A nanobody against the exposed strands of ZapA

An exposed β-strand poses a double chemical problem: its backbone offers hydrogen bonds, while its side chains each need suitable neighbours. At this site on cell division protein ZapA from Pseudobdellovibrionaceae, acidic, basic and nonpolar side chains lie close together. All structures and binding outcomes described here came from calculation rather than experiment.

Target sequence: MSGLNDKKAYEFQIAGLPYRLKSSHDEQTVNELVQFVDQKMKQAMATTKSGSFQSAAVLAALNIAEELLLLRKRTHRELDILEERAMKLAQDLENSKVSKQGMAFEQSGRSERSPERSGS

Starting nanobody: EVQLVESGGGLVQAGGSLRLFCAASGFTIRNAHVAWLRQAPGKRREWVAYISDGGNTLYADSVRDRFTISRDNAKNTVSLQMNSLKPEDTAIYFCAAKEDTDDELTFINGDLAHWGQGTQVTVSS

Numbering ran sequentially along each chain, without an antibody scheme. In the starting model, the binder's CDR3 loop lay along a target strand, with Glu104, Thr106 and Ile108 bonded backbone to backbone with target Lys22, Arg20 and Pro18, respectively. Binder Asp100 formed salt bridges with target Arg20 and Lys22, while CDR2 and framework Trp47 covered target Glu11, Phe12, Gln13 and Pro18. Each mutant carried one swap in the binder and was compared with the parent sequence, meaning the best design up to that point.

Ser52His, in CDR2, was predicted to be severely damaging. The serine had only grazed target Glu11 and Arg20, and with histidine the binder could not be placed reliably. A residue with little contact may still occupy a tight space, and the ring possibly did not fit.

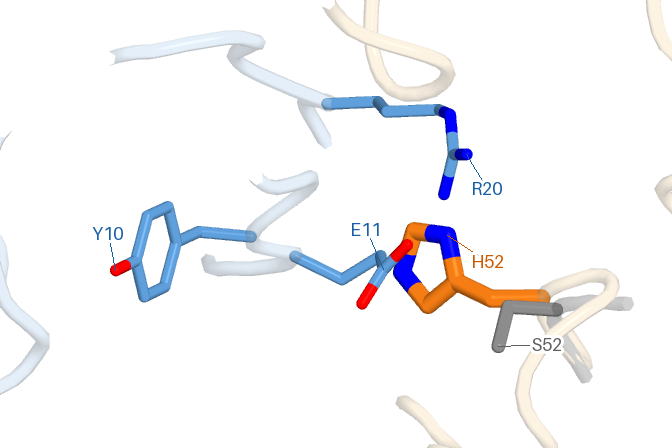
Ser52His laid onto the parent's pose near target Tyr10, Glu11 and Arg20, with the old side chain gray, the new one orange and target residues blue. Only one of the repeated predictions is pictured each time, with dashes for its possible hydrogen bonds; the text follows the consensus of the predictions, so the two can differ.

With Glu104Trp, in CDR3, computed binding went down. The glutamate had paired its backbone with that of target Lys22. The mutant gave no trustworthy pose, so it remained an inference that a bulky indole disturbed the pairing or that the negative charge was missed.

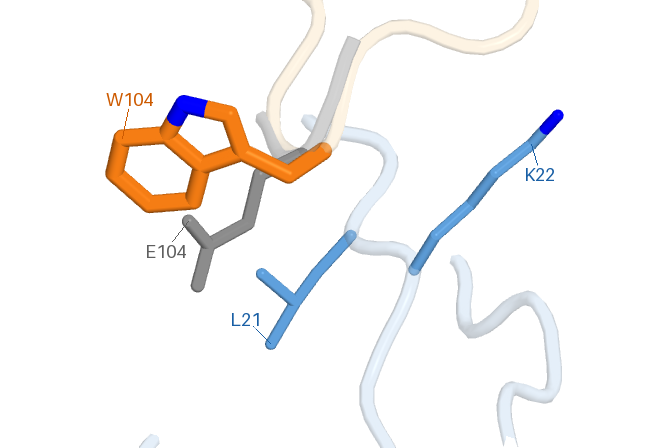
Glu104Trp beside target Leu21 and Lys22.

Asp103Trp, one position earlier, underperformed badly in silico. The aspartate had made only marginal contact with target Lys22, and the mutant's binding geometry was uncertain. That faint contact did not explain so large a loss.

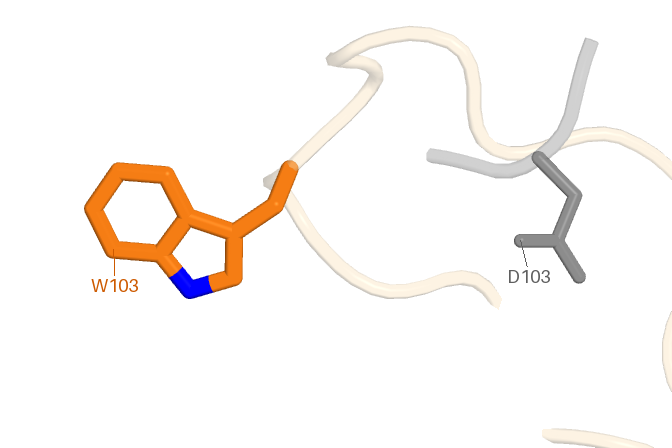
Asp103Trp laid onto the parent's pose, with no target residue near enough to be drawn.

Thr106Leu, in CDR3, was expected to enhance affinity, and this mutant became the parent sequence. Leucine kept the backbone bond to target Arg20 and also packed against that residue, plausibly because arginine has a hydrocarbon stem beneath its charged tip. Elsewhere, binder Ser52 and Asn56 gained packing against target Glu11, and binder Asp103 gained a backbone hydrogen bond to target Arg20, although binder Asp53 lost its salt bridge to that arginine.

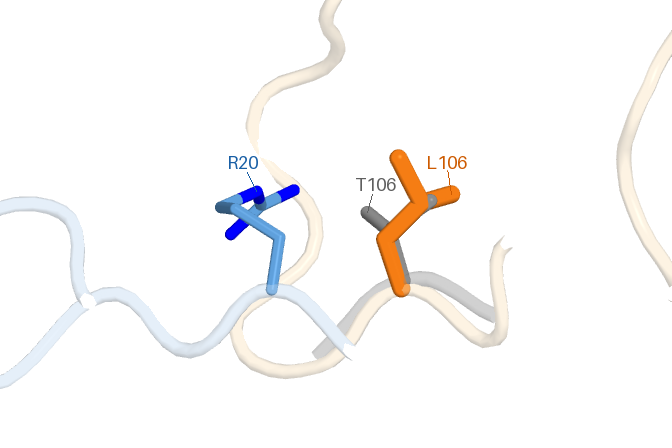
Thr106Leu next to target Arg20.

Leu106Asp sent computed binding sharply down. The backbone bond to target Arg20 survived, but the packing against it disappeared, as did the backbone hydrogen bonds it received from binder Asp103 and Glu104. Aspartate formed no salt bridge in return, suggesting that nonpolar contact suited this position better than an opposite charge.

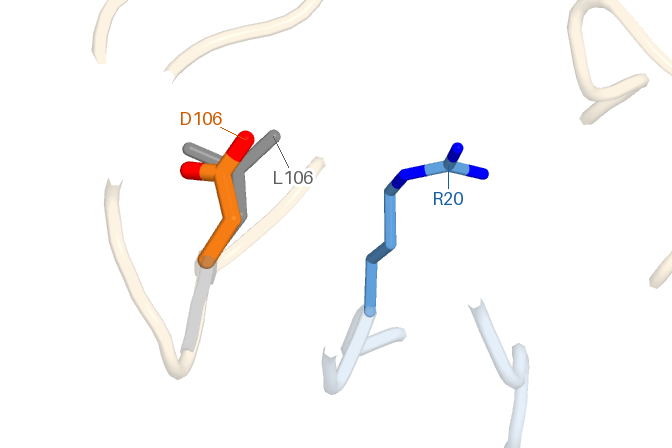
Leu106Asp with target Arg20.

Leu106Phe was expected to reduce affinity. Like leucine, phenylalanine both bonded to the backbone of target Arg20 and packed against it. However, binder Glu104 lost its hydrogen bond to that arginine, and binder Asn56 its packing on target Glu11. The rigid ring may have fitted less comfortably than a branched aliphatic chain.

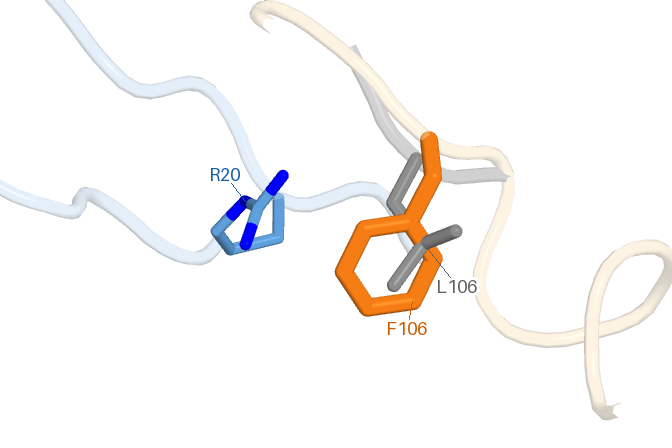
Leu106Phe alongside target Arg20.

Back in CDR2, Ser52Asn underperformed the parent sequence by a wide margin in silico. The serine by now rested against target Glu11, whereas the asparagine mutant had no dependable placement. Asparagine is polar and only modestly larger, which suggested little spare room here.

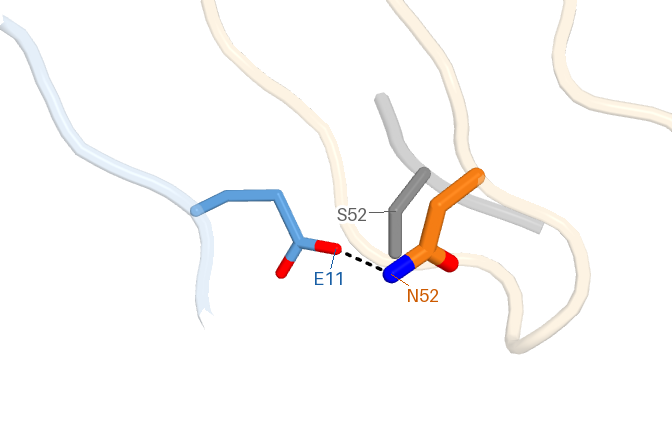
Ser52Asn near target Glu11.

Ser52Arg was predicted to be highly damaging. Arginine could in principle have turned serine's contact with target Glu11 into a salt bridge, but no credible complex emerged. Its size probably outweighed any attraction between the charges.

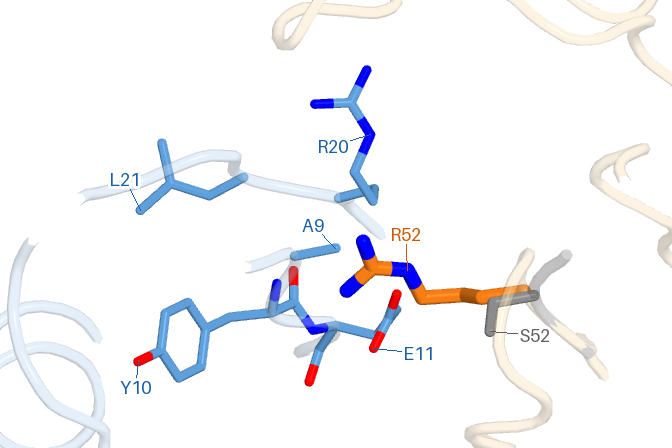
Ser52Arg superposed on the parent's pose, with target Ala9, Tyr10, Glu11, Arg20 and Leu21.

Asn109Ser, in CDR3, was predicted to be advantageous and joined Leu106 in the parent sequence. Both asparagine and serine lay against target Pro18, and the only change elsewhere was the loss of binder Glu104's backbone hydrogen bond to target Arg20. The contacts did not explain the gain, though a smaller side chain may have sat more easily beside the proline ring.

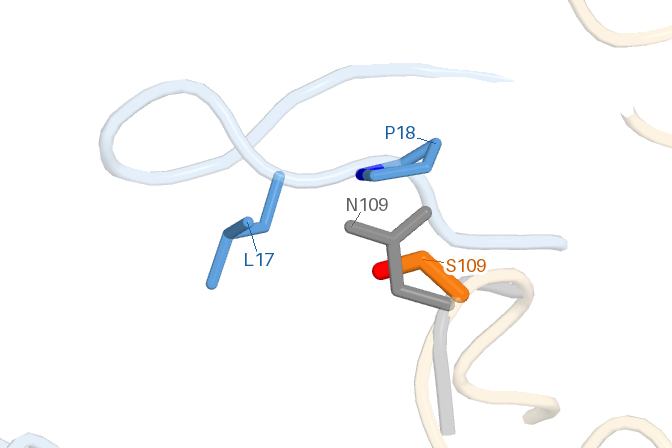
Asn109Ser beside target Leu17 and Pro18.

Computed binding fell with Leu105Met. This CDR3 leucine had nestled against target Tyr19 and Leu21, and methionine kept both contacts while also reaching target Phe12. Meanwhile, packing was lost between binder His33 and target Arg20, and between binder Asn56 and target Glu11. The longer, more flexible chain apparently gained its extra contact at a cost to the overall fit.

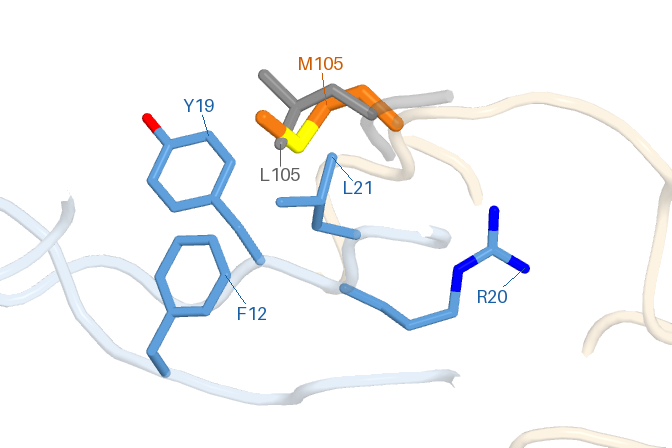
Leu105Met among target Phe12, Tyr19, Arg20 and Leu21.

Leu106Tyr was expected to reduce affinity greatly. Tyrosine retained leucine's backbone bond and packing with target Arg20, and binder Ile108 gained contact there, but binder Asp103 lost its bond to the arginine and binder Asn56 its packing on target Glu11. As with phenylalanine, the ring seemed a poorer shape, and its hydroxyl may have added a penalty.

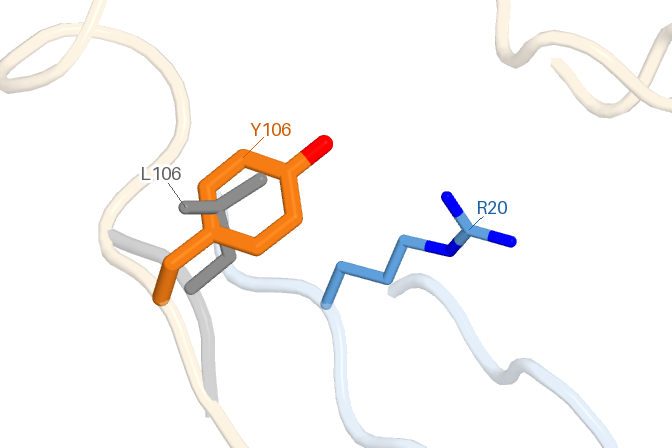
Leu106Tyr next to target Arg20.

The Leu105Asp mutant fell far short of the parent sequence in silico. Leucine had covered target Tyr19 and Leu21, while aspartate left the binding mode unresolved. A carboxylate gives up water at considerable cost, and this largely nonpolar patch presumably offered little in exchange.

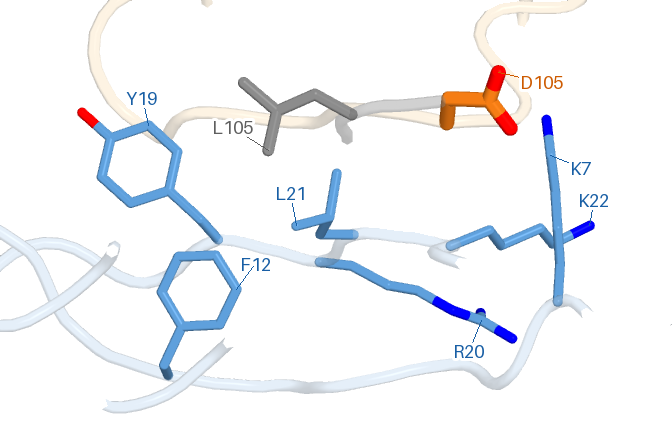
Leu105Asp with target Lys7, Phe12, Tyr19, Arg20, Leu21 and Lys22.

With Ser52Lys, computed binding dropped steeply. Serine's contact with target Glu11 gave way to a model too uncertain to interpret. Lysine, like histidine, asparagine and arginine, is larger than serine, so crowding was the simplest inference that covered them all.

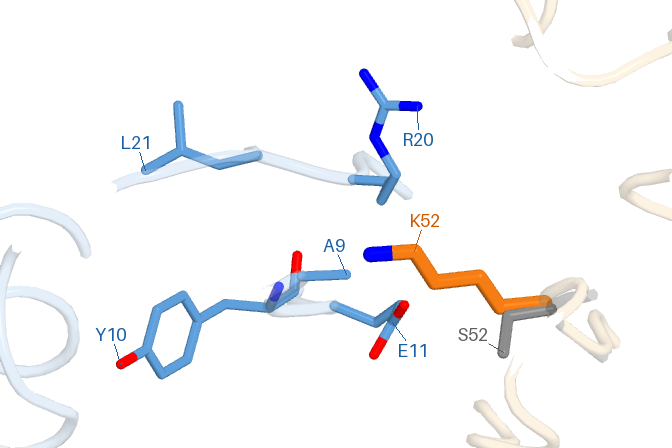
Ser52Lys laid onto the parent's pose near target Ala9, Tyr10, Glu11, Arg20 and Leu21.

Thr101Trp, in CDR3, was predicted to be damaging. Tryptophan preserved threonine's backbone hydrogen bond to target Lys22 and added packing on that lysine and on target Arg20. The arginine also gained a hydrogen bond from binder His33, a salt bridge from Asp53 and packing from Ile108. Yet binder Asp100 lost its salt bridges to both basic residues, and binder Asn56 its packing on target Glu11. The new contacts were perhaps worth less than those they displaced.

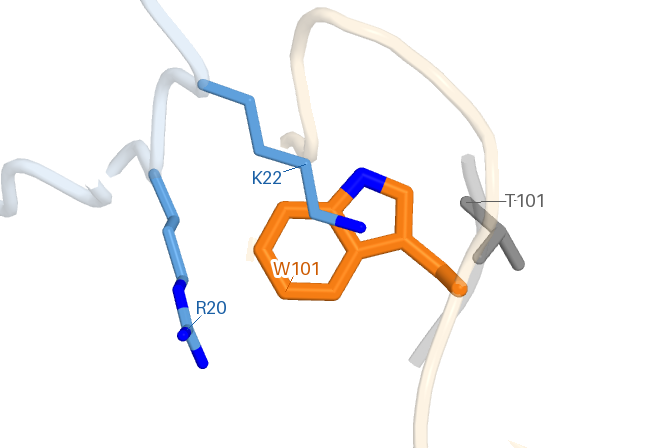
Thr101Trp beside target Arg20 and Lys22.

The neighbouring swap Asp100Tyr was expected to reduce affinity drastically. Where aspartate had formed salt bridges with target Arg20 and Lys22, tyrosine scarcely reached either. Binder Asp102 picked up a bridge to the lysine, while binder Asp103 lost its bond to the arginine. A carboxylate placed to serve both positive charges appeared hard to replace.

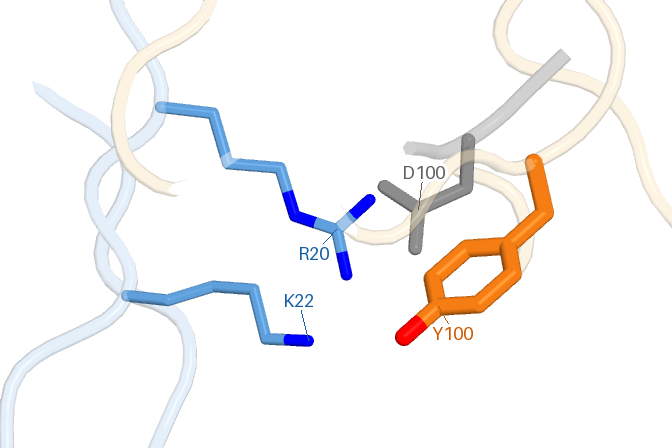
Asp100Tyr with target Arg20 and Lys22.

Asp103Met underperformed heavily in silico. The parent's aspartate made a backbone hydrogen bond to target Arg20, but the mutant could not be positioned with confidence. Since tryptophan had also fared poorly here, a short acidic residue may have supported the loop's shape or complemented the nearby positive charge.

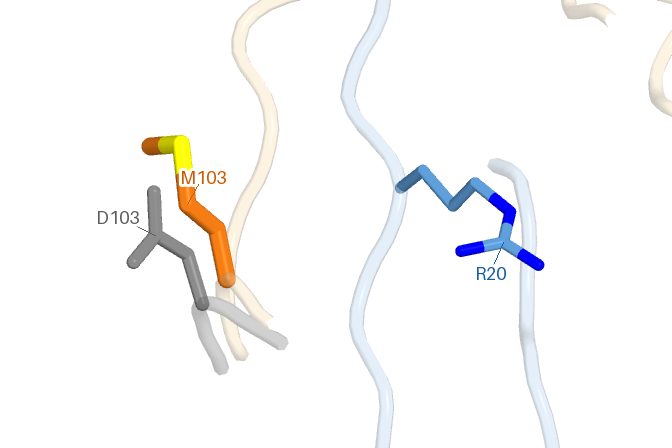
Asp103Met near target Arg20.

For Tyr50Lys, in CDR2, computed binding went down a long way. Tyrosine had leaned against target Glu11, and lysine yielded no convincing arrangement of the complex. The broad aromatic surface probably supplied support that a flexible cation could not, even beside an acid.

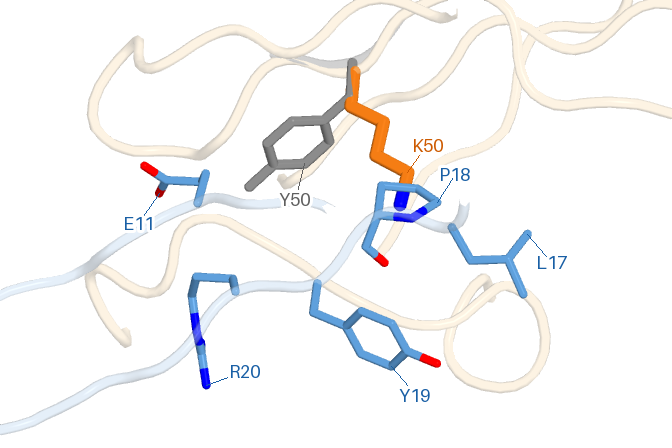
Tyr50Lys superposed on the parent's pose, with target Glu11, Leu17, Pro18, Tyr19 and Arg20.

Phe107Asp, in CDR3, outperformed the parent sequence in silico and was kept. Phenylalanine had touched target Leu17 and Tyr19, whereas aspartate touched only the tyrosine and formed no salt bridge. The contacts did not account for the improvement. Possibly the position was exposed enough for a carboxylate to remain hydrated.

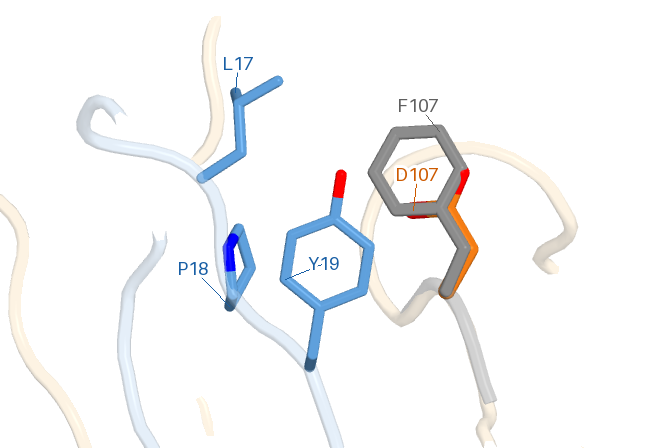
Phe107Asp beside target Leu17, Pro18 and Tyr19.

The best design overall thus carried Thr106Leu/Phe107Asp/Asn109Ser. It far outperformed the starting nanobody in silico, although its interface was predicted with only moderate confidence.

Final sequence: EVQLVESGGGLVQAGGSLRLFCAASGFTIRNAHVAWLRQAPGKRREWVAYISDGGNTLYADSVRDRFTISRDNAKNTVSLQMNSLKPEDTAIYFCAAKEDTDDELLDISGDLAHWGQGTQVTVSS

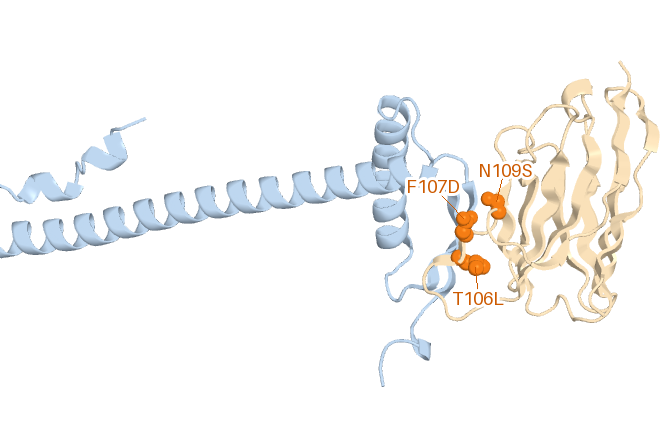
The whole final complex, with the target pale blue, the binder pale orange and the side chains of Thr106Leu/Phe107Asp/Asn109Ser as orange spheres.

Taken together, the predictions favoured a binder whose CDR3 paired with the target strand through the backbones of positions 104, 106 and 108. Along that loop, they preferred leucine at 105 against target Tyr19 and Leu21, leucine at 106 against target Arg20, and aspartate at 100 to bridge target Arg20 and Lys22. Acidic residues did best at binder positions 103 and 104, aspartate surpassed phenylalanine at 107, and serine surpassed asparagine at 109. In CDR2, the favoured partners for target Glu11 were an aromatic Tyr50 and a small Ser52.

The predictions argued against larger residues at binder position 52, lysine at 50, aspartate at 105 or 106, methionine at 105, aromatic rings at 106, and bulky replacements at 100, 101, 103 or 104. Neither an extra contact nor a nearby opposite charge was enough by itself to raise computed binding.